Designing a minibinder against a DUF4286 protein

The target is a DUF4286 domain-containing protein from Cytophagales. Its binding site is a stretch of beta sheet, bordered by loops and helices that carry charged side chains.

Target sequence: MILYNVTSSLDPEIEDQWVAYMRDTHMPEVMETGFFLKSQLCRLLNEEDNGITYAAQYYCISLEQLEEYQQVAAPALRADMEKHFAGRYASFRTMLEVID

Starting binder, 79 residues: SKERFKKYLRLAYHVAKVTLRQVNGPDDPEKEKELKDILDDVIDKYENGELSEEEAKAEMTERIQDFFADYPGIEFSMN

The binder's first helix lies across the target strands containing T7 and F92, while a short binder strand pairs with the target backbone at S91 and R93. Each trial makes one mutation in the incumbent, the best design so far, and is judged against it. All structures and outcomes here are computed, and none comes from a laboratory measurement.

Trial 1. Could V15->Q cost the binder some of its grip on the target? Prediction: Yes, the grip loosens greatly. In the binder's first helix, V15 rests against target T7, S8, S9, A90, S91 and F92. Glutamine adds hydrogen bonds to T7 and S9 but loses S8 and S91, and binder L11 leaves target R88. The longer side chain probably fits poorly so close to the sheet.

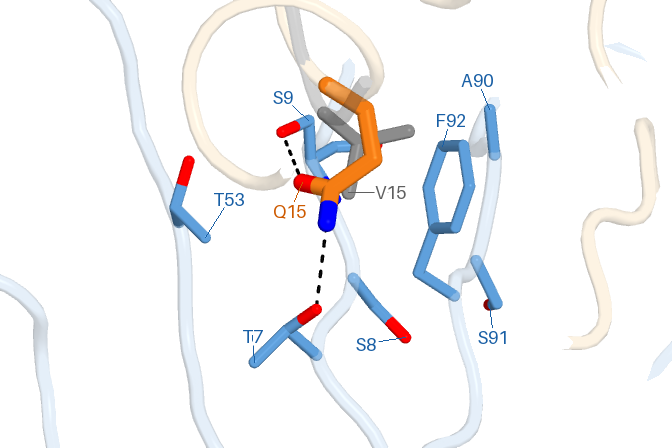
V15->Q near target T7, S9, A90 and F92, with the old side chain gray, the new one orange and target residues blue. Here and below, any dashes link polar atoms that lie close in one sampled model; the text follows the consensus of the predictions, so the two can differ.

Trial 2. So if I introduce E75->D, does binding go down? Prediction: No, it holds about steady. On the binder's strand, aspartate keeps the salt bridge to target R78 and the backbone hydrogen bond to target R93. It gives up packing against R93, which appears to matter little. The incumbent stays.

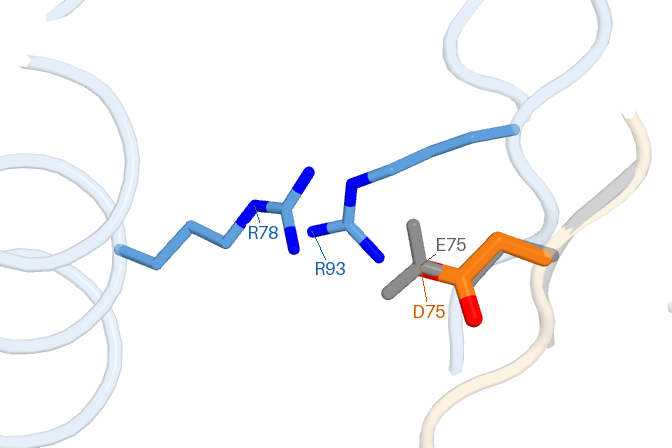
E75->D beside target R78 and R93.

Trial 3. Would Y8->Q disrupt binding to the target? Prediction: Yes, binding weakens. Either side chain reaches from the first helix to target loop residue G87, but binder N79 now loses its hydrogen bond to target S91. A flat ring may cover the exposed backbone of a glycine better than a flexible amide does.

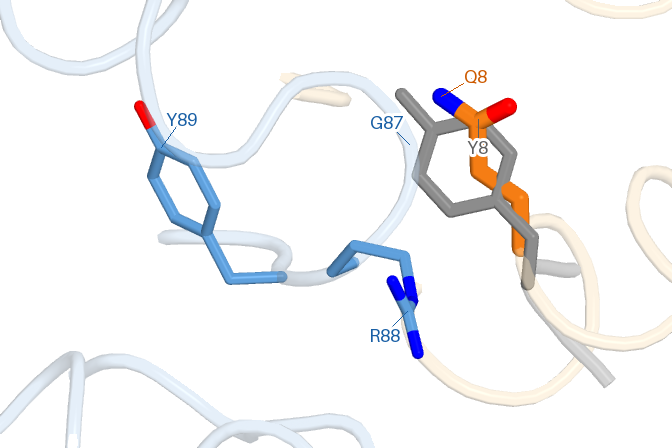
Y8->Q beside target G87, R88 and Y89.

Trial 4. If the V15->N variant were made, would it lose grip on the target? Prediction: No, its grip stays much the same. Asparagine hydrogen-bonds to target S9 and the backbone of T7 and F92. Binder L11 trades target R88 for S9, Y89 and A90, and binder N79 loses its bond to target S91. Set beside the glutamine result, this suggests that length matters more than polarity here. Valine stays.

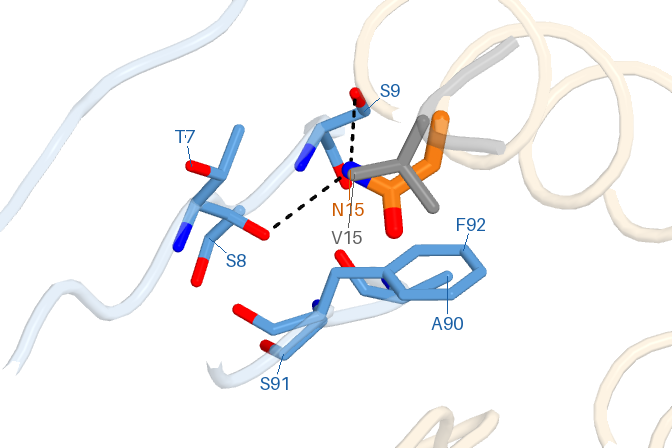
V15->N among target T7, S9, A90, S91 and F92.

Trial 5. Does Y8->F make this a better binder? Prediction: Yes, it does, and the variant becomes the incumbent. Phenylalanine drops the tyrosine hydroxyl and still lies against target G87. The contacts are unchanged, so they do not explain the gain, though a nonpolar ring may be easier to bury.

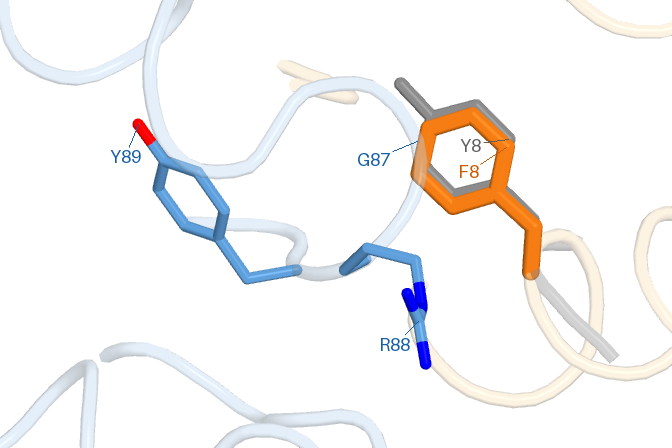
Y8->F beside target G87, R88 and Y89.

Trial 6. What is S77->W likely to do to binding? Prediction: Likely diminish it sharply. On the binder's strand, serine pairs with the backbone of target S91 and hydrogen-bonds to R93. Tryptophan keeps the pairing and presses against target V6, R78, S91, F92 and R93, but loses the R93 bond. Binder E75 switches its salt bridge from target R78 to R93, and binder N79 loses its bond to target S91. The bulk seems to upset this polar network.

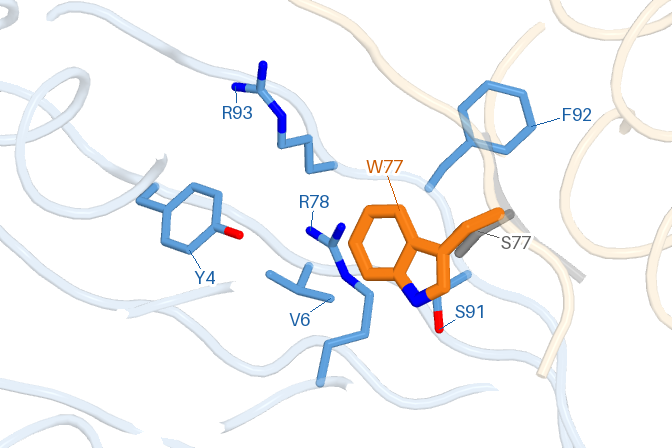
S77->W among target V6, R78, S91, F92 and R93.

Trial 7. Could L11->I cost the binder some of its grip? Prediction: No, the grip tightens. This first-helix position keeps target L10 and D11 and exchanges R88 for S9 and Y89, while binder K7 gains a salt bridge to target E13. Isoleucine branches closer to the backbone, which may suit this surface better. I11 joins F8 in the incumbent.

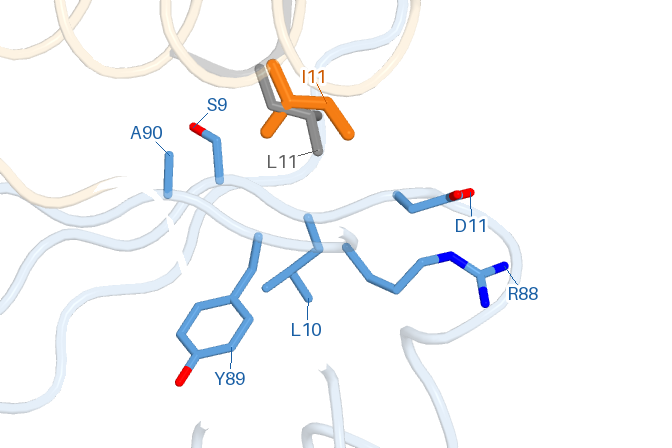
L11->I among target S9, L10, D11, R88 and Y89.

Trial 8. So if I introduce N79->S, does binding go down? Prediction: No, it holds roughly steady. At the binder's C-terminus, serine still touches target E82 and Y89 and keeps the backbone pairing with G87 and Y89. Asparagine's additional hydrogen bonds to target Y89 and S91 disappear, while binder K7 gains packing against target D11. The main chain seems to do most of the work, and N79 stays.

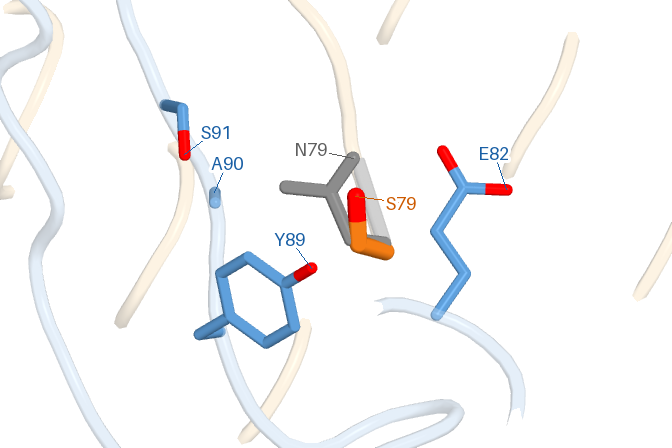
N79->S beside target E82, Y89, A90 and S91.

Trial 9. Would A16->L disrupt binding to the target? Prediction: Yes, severely. Like alanine, leucine touches target F92 from the first helix, but binder V15 and I64 both lose contact with that ring. The larger side chain probably wedges apart a closely fitted hydrophobic cluster.

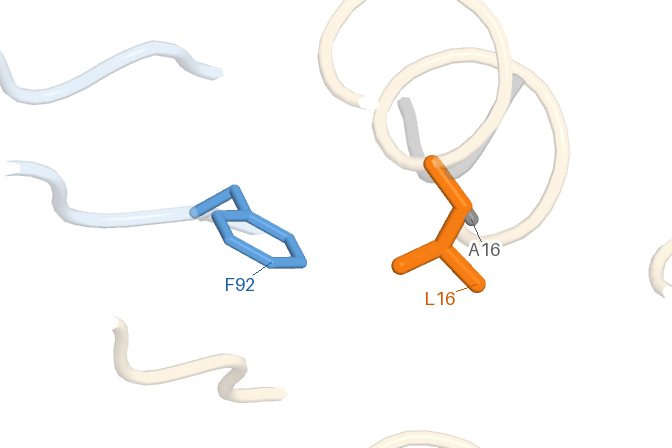
A16->L beside target F92.

Trial 10. If the I74->L variant were made, would it lose grip? Prediction: No, its grip stays about the same. In the loop before the binder's strand, either isomer covers target F92 and T94, although binder A16 loses touch with F92. The exact branching seems unimportant here, and the incumbent keeps isoleucine.

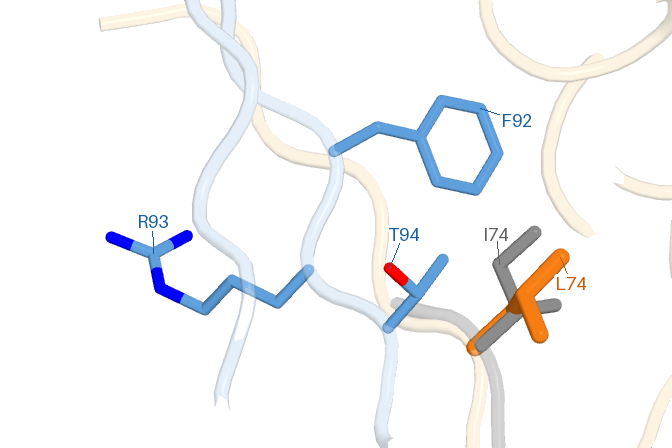
I74->L beside target F92, R93 and T94.

Trial 11. Does S77->Y make this a better binder? Prediction: No, a worse one. Tyrosine preserves the backbone pairing with target S91 but leans on R93 instead of hydrogen-bonding to it. Binder R4 and K7 gain packing against target R88 and D11, respectively, yet binder E75 loses its salt bridge to target R78. As with tryptophan, a large ring appears to displace useful polar contacts.

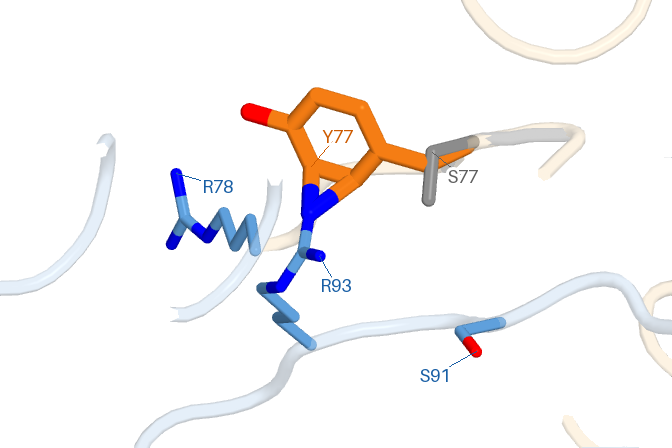
S77->Y beside target R78, S91 and R93.

Trial 12. What is T19->V likely to do to binding? Prediction: Likely little or nothing. Replacing a hydroxyl with a methyl keeps this first-helix residue against target F92 and adds contact with target T7, while binder K7 settles against target D11. The similar shapes of threonine and valine may explain the tie. T19 stays.

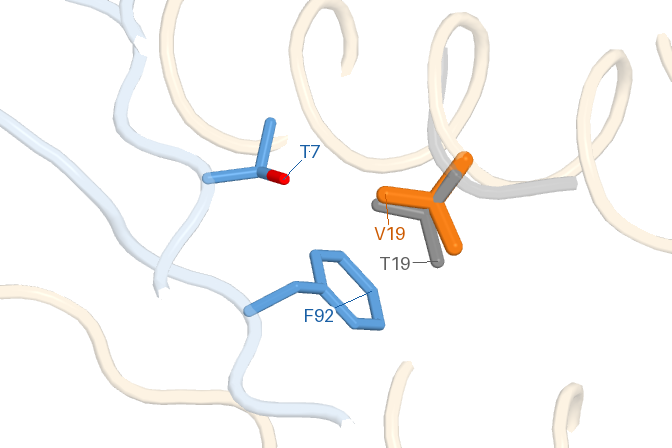
T19->V beside target T7 and F92.

Trial 13. Could E75->Q cost the binder some of its grip? Prediction: No, the grip stays much as before. Neutral glutamine retains the backbone bond to target R93 but loses the packing there and the salt bridge to target R78. That bridge seems dispensable, so its loss alone is unlikely to explain the results at binder position 77. The incumbent is unchanged.

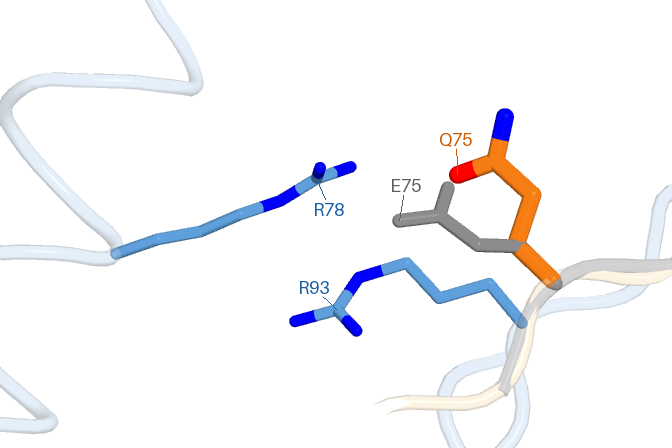
E75->Q beside target R78 and R93.

Trial 14. So if I introduce F76->I, does binding go down? Prediction: Yes, it drops. Isoleucine still reaches target F92 from the binder's strand, but binder N79 loses a hydrogen bond to the backbone of target Y89. The broader aromatic ring may fill the space beside F92 more completely.

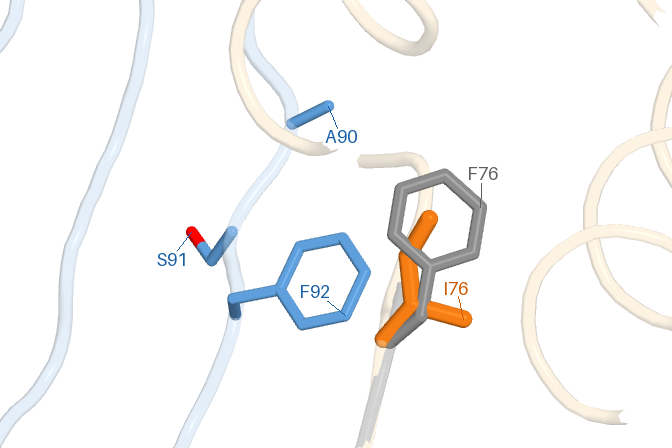
F76->I beside target A90, S91 and F92.

Trial 15. Would F68->Y disrupt binding to the target? Prediction: No, binding looks undisturbed. Either ring meets target F92 from the binder's third helix, and binder K7 gains packing against target D11. There is apparently room for the hydroxyl but no clear benefit, so F68 stays.

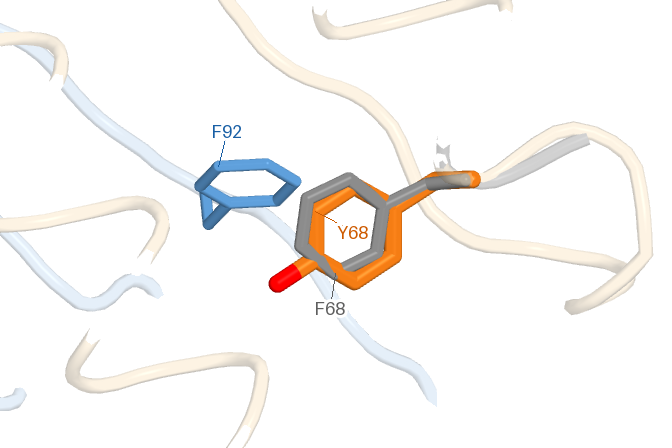
F68->Y beside target F92.

Trial 16. If the F8->S variant were made, would it lose grip? Prediction: Yes, its grip loosens. Serine only grazes target G87, which phenylalanine covers. Binder N79 loses hydrogen bonds to target S91 and the Y89 backbone, although binder K7 gains packing against target D11. Together with the glutamine result, this suggests that the target loop favors a ring.

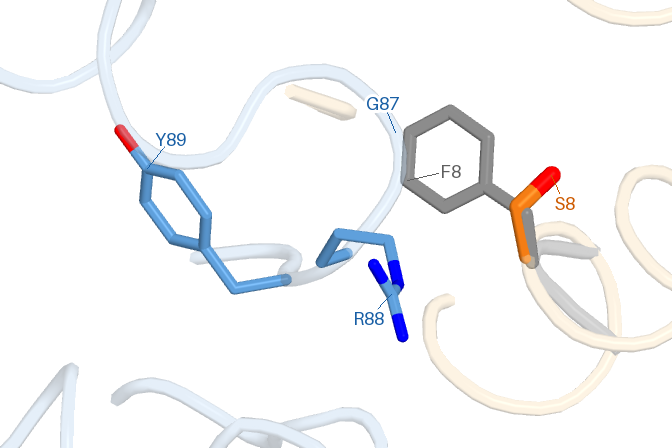
F8->S beside target G87, R88 and Y89.

The best design carries Y8->F and L11->I. It is predicted to bind far better than the starting design, and its interface is modelled with confidence.

Final binder: SKERFKKFLRIAYHVAKVTLRQVNGPDDPEKEKELKDILDDVIDKYENGELSEEEAKAEMTERIQDFFADYPGIEFSMN

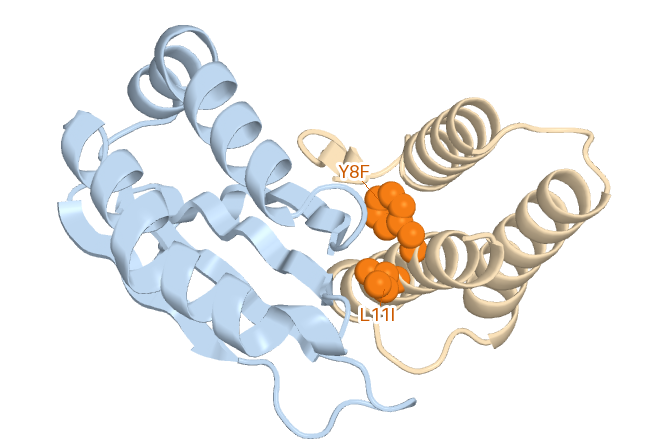
The final complex, with the target pale blue, the binder pale orange and the side chains from Y8->F and L11->I as orange spheres.

What does this target want from a binder? The predictions favor a close hydrophobic fit around target F92, supplied by binder V15, A16, T19, I64, F68, I74 and F76. Within that cluster they favor a compact residue at 15, alanine over leucine at 16 and an aromatic ring at 76, while conservative swaps at 19, 68 and 74 are tolerated. Earlier in the first helix, they prefer phenylalanine at 8, over target G87, and isoleucine at 11, against target S9, L10, D11 and Y89.

The modelled interface also rests on backbone hydrogen bonds from binder positions 75, 77 and 79 to target R93, S91, Y89 and G87. Positions 75 and 79 accept other polar side chains, whereas 77 favors serine over large rings. Binder K7, K17 and R21 form salt bridges with acidic target residues, though no trial mutates them. The predictions argue against extra bulk at 15, 16 or 77, even when it brings new contacts, and against removing the ring at 8 or 76.